The target is glycerol-3-phosphate cytidylyltransferase from Staphylococcus aureus.

Target sequence: MKRVITYGTYDLLHYGHIELLRRAREMGDYLIVALSTDEFNQIKHKKSYYDYEQRKMMLESIRYVDLVIPEKGWGQKEDDVEKFDVDVFVMGHDWEGEFDFLKDKCEVIYLKRTEGISTTKIKQELYGKDAK

Starting antibody Fv, numbered sequentially along the heavy (HC) and light (LC) chains: VH: EVQLVQSGAEVKKPGSSVKVSCKASGGTFSSQLISWVRQAPGQGLEWMGAIIPKSGLTNYAQKFQGRVTITADESTSTAYMELSSLRSEDTAVYYCARQDYDEDAVEYWGQGTLVTVSS VL: NFMLTQPHSVSESPGKTVTISCTRSSGKAGLGSVQWYQQRPGSAPTTVIYEDTKRPSGVPDRFSGSIDSSSNSASLTISGLKTEDEADYYCQSIDPITTEDVFGGGTKLTVL

All structures here were modeled, so every effect on binding is a prediction rather than a measurement.

## Design 1

For the binder carrying HC Ile52→His/LC Ala29→Glu/LC Ser33→Gly, predicted association was less favorable than for the start. The changes made CDR-H2 more polar and added charge and flexibility to CDR-L1. Neither antibody could be placed reliably on the target, so no contacts explained the loss.

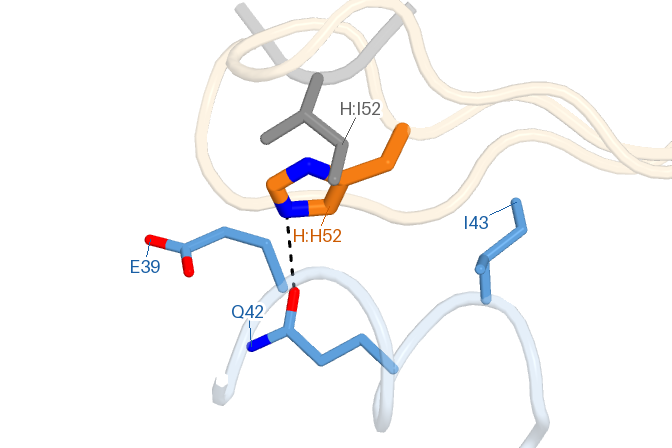
HC Ile52→His near target Glu39, Gln42 and Ile43, with the old side chain gray, the new one orange and target residues blue. Each close-up shows one of several predicted models, with close polar atoms joined by dashes; the text follows the consensus of the predictions, so the two can differ.

## Design 2

With LC Pro96→Lys, predicted affinity fell slightly. Replacing a rigid proline with a flexible, charged residue may have loosened CDR-L3, but there was no dependable binding geometry to check that against. The start remained the best design so far.

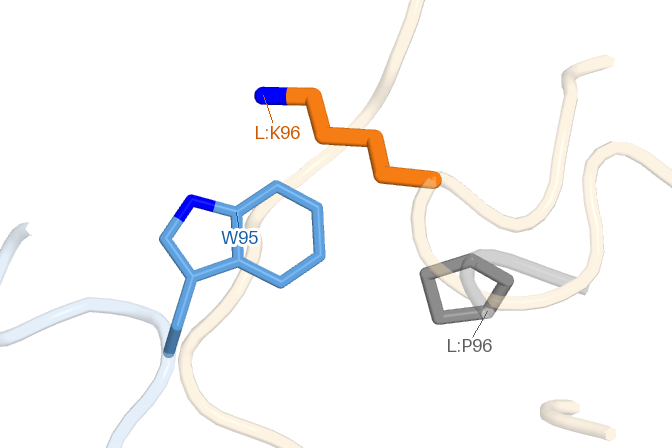
LC Pro96→Lys near target Trp95.

## Design 3

HC Gln32→Leu/HC Tyr101→Ser weakened predicted binding. CDR-H1 lost a polar amide and CDR-H3 an aromatic ring. With the antibody's placement still uncertain, neither could be singled out, and the pair was dropped.

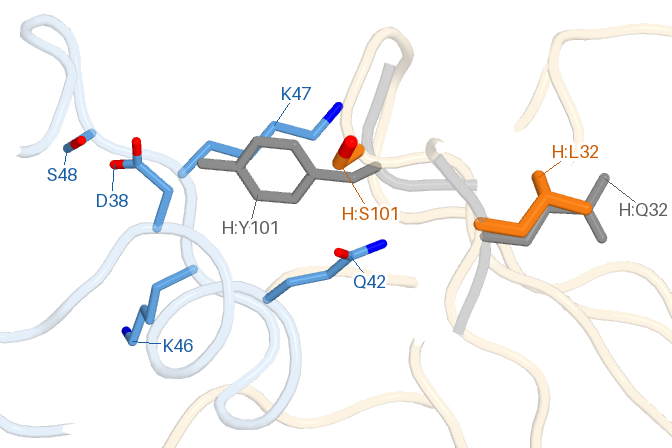
HC Gln32→Leu/HC Tyr101→Ser with target Asp38, Gln42 and Lys47.

## Design 4

Owing to HC Tyr101→Ser/LC Ala29→Ile/LC Ile94→Val, the modeled complex strengthened. A defined binding mode appeared, with LC Val94 in CDR-L3 resting against target Lys44 and His45. Neither HC Ser101 nor LC Ile29 touched the target consistently.

Valine keeps isoleucine's branching but is a carbon shorter, which may have suited that spot, although its effect was not isolated. All three changes were carried forward.

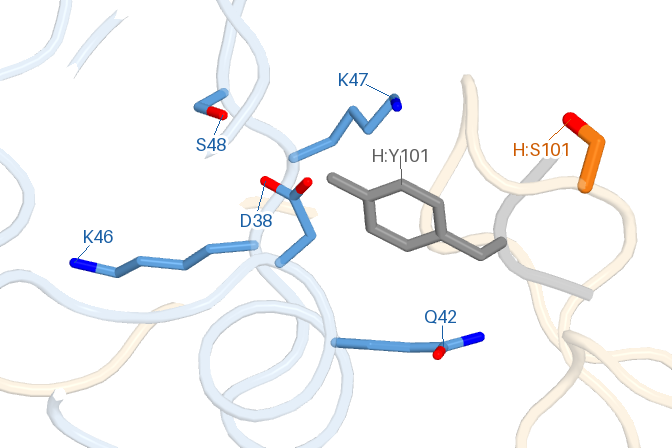
HC Tyr101→Ser with target Asp38, Gln42 and Lys47.

## Design 5

The change modeled here was HC Leu33→Tyr, and it appeared to enhance binding slightly. Both side chains at this CDR-H1 position lay against target Gln42 and Ile43, but the broader ring may have covered them better.

Elsewhere, HC Ala105 met target Lys46, and LC Glu51 hydrogen-bonded to the backbone of target Lys47. Possibly offsetting this, HC Leu57 and Asn59 left target Trp74, LC Ile97 left target Phe99, and LC Lys54 approached the like-charged target Lys123. The tyrosine was kept.

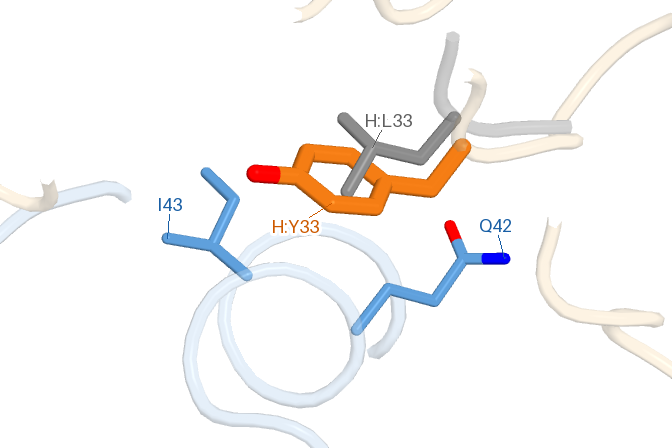
HC Leu33→Tyr with target Gln42 and Ile43.

## Design 6

Applied to the best design so far, HC Ser31→Asn/HC Gln99→Met/HC Ala105→Leu/LC Thr99→Glu was predicted to disfavor binding. HC Asn31 preserved a backbone hydrogen bond to target Gln42. In CDR-H3, HC Met99 leaned on target His45 but gave up glutamine's hydrogen bonds to that residue and the Gln42 backbone. HC Leu105 touched target Gln42, His45, Lys46 and Lys47, where alanine had met only Lys46.

LC Glu99 traded threonine's contact with target Ile43 for Gly73 and Trp74, while LC Glu51 lost its bond to target Lys47. The bulky leucine may have displaced its neighbors, though no single change could be blamed. Design 5 stayed in place.

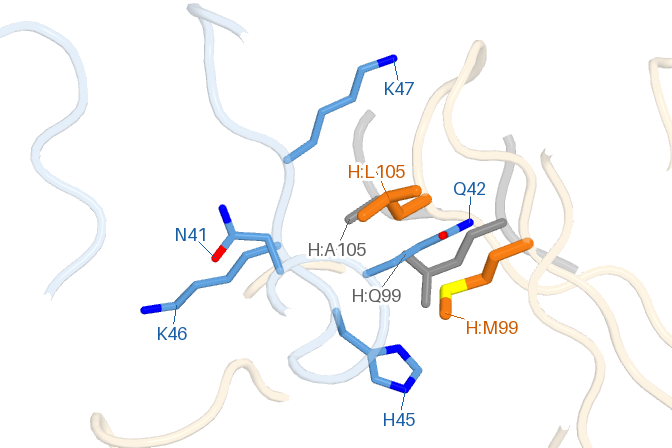
HC Gln99→Met/HC Ala105→Leu with target Gln42, His45, Lys46 and Lys47.

## Design 7

For the binder carrying HC Gln32→Leu/HC Ile52→Val/LC Gly32→Gln, computed association was disfavored relative to design 5. HC residue 32 only grazed target Gln42 either way. The shorter HC Val52 held target Glu39 but lost Ile43, and LC Gln32 in CDR-L1 merely brushed target Trp74 and Trp95.

LC Gln92 also lost a hydrogen bond to target His45, and LC Val94 exchanged target Lys44 for Trp74. The new contacts perhaps failed to repay these losses, and the set was discarded.

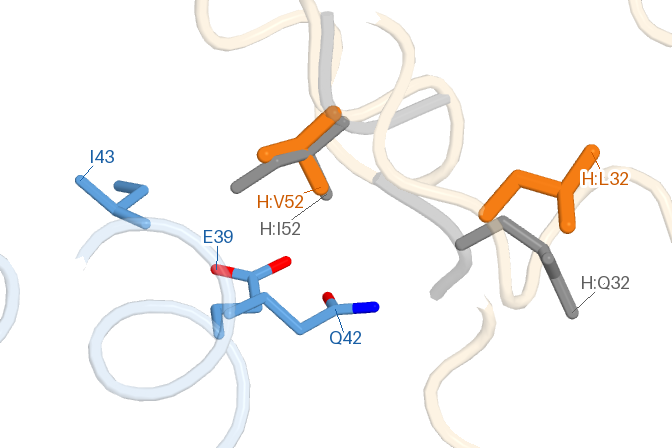
HC Gln32→Leu/HC Ile52→Val with target Glu39, Gln42 and Ile43.

## Design 8

With HC Tyr33→Leu/HC Ser101→Tyr/LC Val94→Ile, predicted affinity fell. All three restored starting residues. HC Leu33 kept the same partners and HC Tyr101 added packing against target Gln42, while LC Ile94 sat on target Ile43 and Lys44 instead of Lys44 and His45.

The antibody shifted, bringing CDR-H2 onto target Trp74 and breaking the hydrogen bonds from HC Ser31 and Gln99 to the target's Gln42–His45 stretch. That suggested the grip on this stretch mattered more. None of the reversions was retained.

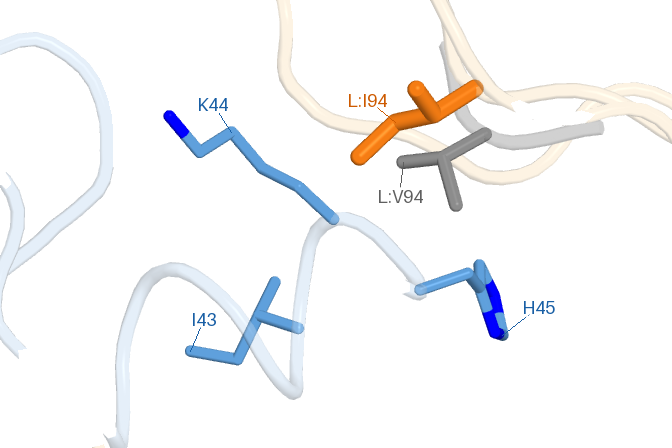
LC Val94→Ile with target Ile43, Lys44 and His45.

## Design 9

HC Ser101→Tyr/LC Thr99→Glu improved predicted binding. HC Tyr101 kept serine's backbone hydrogen bond to target Lys47 and added packing across Asp38, Glu39 and Gln42. In CDR-L3, LC Glu99 retained target Ile43 and also reached Trp74, lying against it and hydrogen-bonding to its backbone.

Glutamate is longer than threonine and readily accepts hydrogen bonds, which plausibly let it bridge the target's helix and loop. Each change had appeared in a losing combination, so those losses had not ruled them out. Both were carried forward.

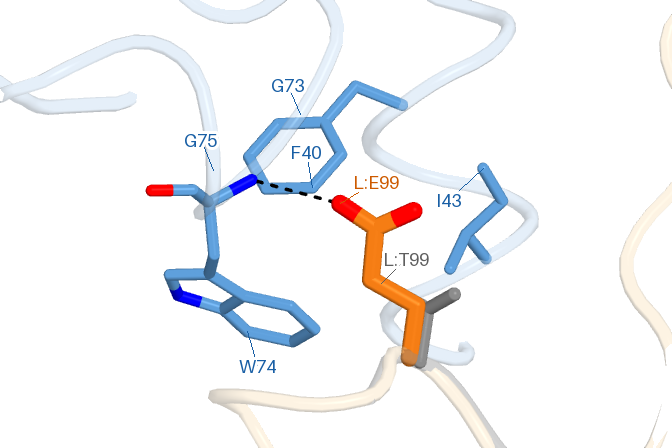
LC Thr99→Glu with target Ile43, Gly73 and Trp74.

## Design 10

Owing to HC Ser31→Ile/HC Lys54→Asn/HC Gln99→Tyr/HC Asp104→Gln, the modeled complex weakened sharply. The antibody no longer had a reliable placement. Beforehand, HC Lys54 and Asp104 had only skimmed target Glu39 and Lys47, respectively, whereas HC Ser31 had bonded to target Gln42, and HC Gln99 to both Gln42 and His45.

A large ring at HC 99 may not have fitted, but the combined changes left that unproven. Design 9 remained the best design so far.

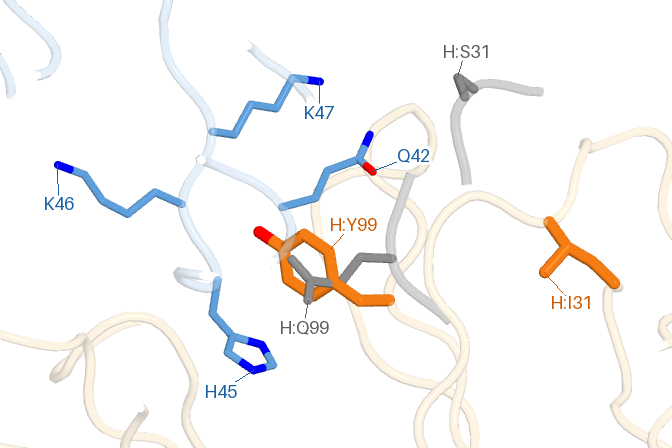
HC Ser31→Ile/HC Gln99→Tyr with target Gln42, His45, Lys46 and Lys47.

## Design 11

This model tested HC Ile52→Val alone, which appeared to leave binding about the same. Either side chain rested on target Glu39, so the extra carbon seemed dispensable. HC Gln99 gained a backbone hydrogen bond to target Gln42, while LC Lys28 and Glu99 lost packing against target Asp94 and Ile43, respectively.

The result hinted that design 7 had suffered from its other changes, although the backgrounds differed. Isoleucine stayed.

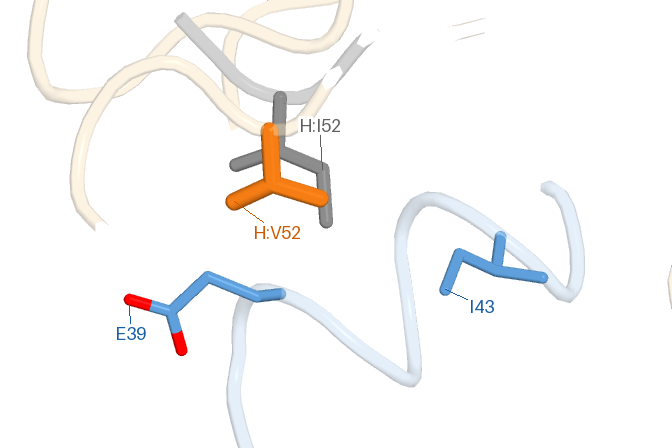
HC Ile52→Val with target Glu39 and Ile43.

## Design 12

Applied to design 9, HC Gln32→Ser disfavored binding in the model. Glutamine had hardly touched target Gln42, whereas the serine's backbone hydrogen-bonded to it. HC Ser55 and Tyr101 also gained bonds to target Glu39 and Asp38, respectively.

However, HC Gln99 lost its hold on target His45 and its bond to the Gln42 backbone. HC Gln32 may therefore have helped position CDR-H3 despite making little contact itself, and it was retained.

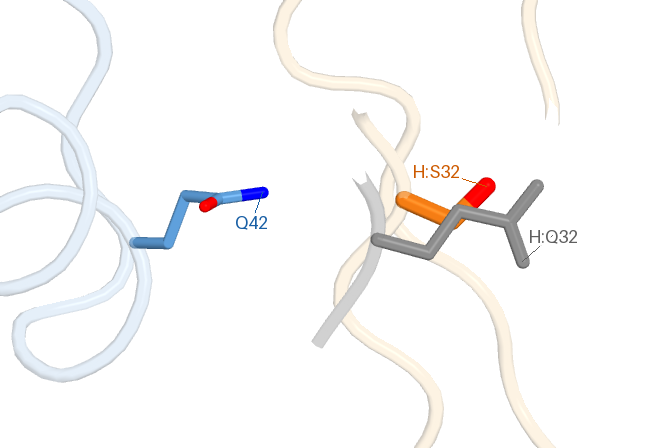
HC Gln32→Ser with target Gln42.

## Design 13

For the binder carrying HC Leu57→Arg, predicted association was favored over the best design so far. Leucine at this CDR-H2 position had made no lasting contact, but arginine hydrogen-bonded to the backbone of target Lys72.

Its long side chain ends in hydrogen-bond donors, which suit an exposed backbone carbonyl. With no other contacts changing, that bond was the likeliest explanation, and the arginine was kept.

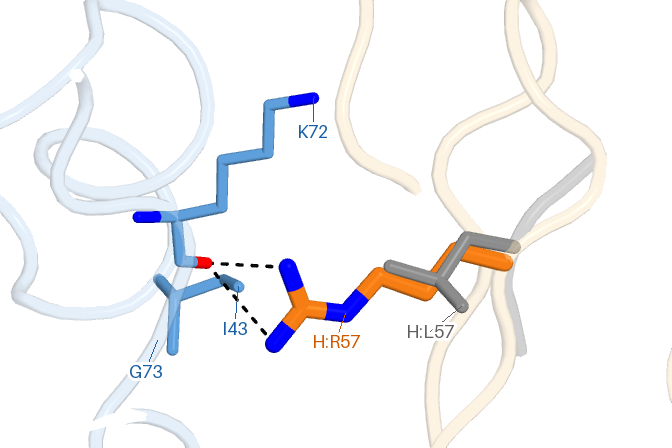
HC Leu57→Arg with target Ile43, Lys72 and Gly73.

## Design 14

With HC Ser31→Asn/HC Gln99→Met/HC Tyr101→Ser/LC Gly30→Arg, predicted affinity rose slightly. HC Asn31 kept the backbone bond to target Gln42, while HC Met99 gave up glutamine's hydrogen bonds but still lay against target His45. HC Ser101 released target Asp38 and Glu39 and held on to Gln42 and Lys47. LC Arg30 in CDR-L1 just brushed target Asp94.

Gains elsewhere may have compensated: HC Asp104 formed a salt bridge with target Lys132, HC Ala105 met target His45, and LC Leu31 met target Glu98. All four changes were kept, though none could be credited individually.

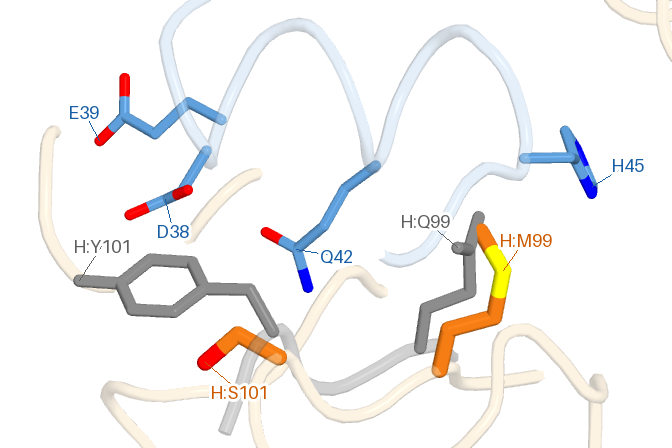
HC Gln99→Met/HC Tyr101→Ser with target Asp38, Glu39, Gln42 and His45.

## What the predictions favor

Design 14 was the best overall and was predicted to bind far better than the start, with moderate confidence in its interface.

Final sequence: VH: EVQLVQSGAEVKKPGSSVKVSCKASGGTFSNQYISWVRQAPGQGLEWMGAIIPKSGRTNYAQKFQGRVTITADESTSTAYMELSSLRSEDTAVYYCARMDSDEDAVEYWGQGTLVTVSS VL: NFMLTQPHSVSESPGKTVTISCTRSSGKIRLGSVQWYQQRPGSAPTTVIYEDTKRPSGVPDRFSGSIDSSSNSASLTISGLKTEDEADYYCQSVDPITEEDVFGGGTKLTVL

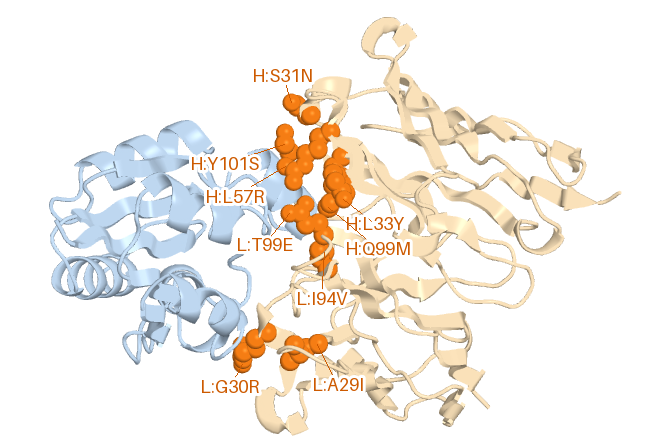
The final complex, with the target pale blue, the binder pale orange and side chains that differ from the start as orange spheres.

The predictions favored a binder built around target Gln42 through Lys47. An aromatic residue at HC 33 covered target Gln42 and Ile43, while HC Met99, HC Ala105 and LC Val94 gave target His45 small or flexible nonpolar neighbors. LC Ser33, Glu51 and Asp101 supplied hydrogen bonds along the same stretch. HC 31 and 101 bonded through their backbones, which may explain why each accepted more than one side chain. Either isoleucine or valine served at HC 52.

Around that center, the models favored long polar side chains that reached target backbone: HC Arg57 to Lys72 and, less certainly, LC Glu99 to Trp74. An acid at HC 104 paired with target Lys132, and the nonpolar LC Leu31 covered target Asp94, Trp95 and Glu98.

The predictions argued against replacing HC Gln32. Tyrosine at HC 99, leucine at HC 105 and isoleucine at LC 94 also looked unfavorable, though only in combined changes. Extra peripheral contacts generally did not pay when the hold on target Gln42 and His45 slipped.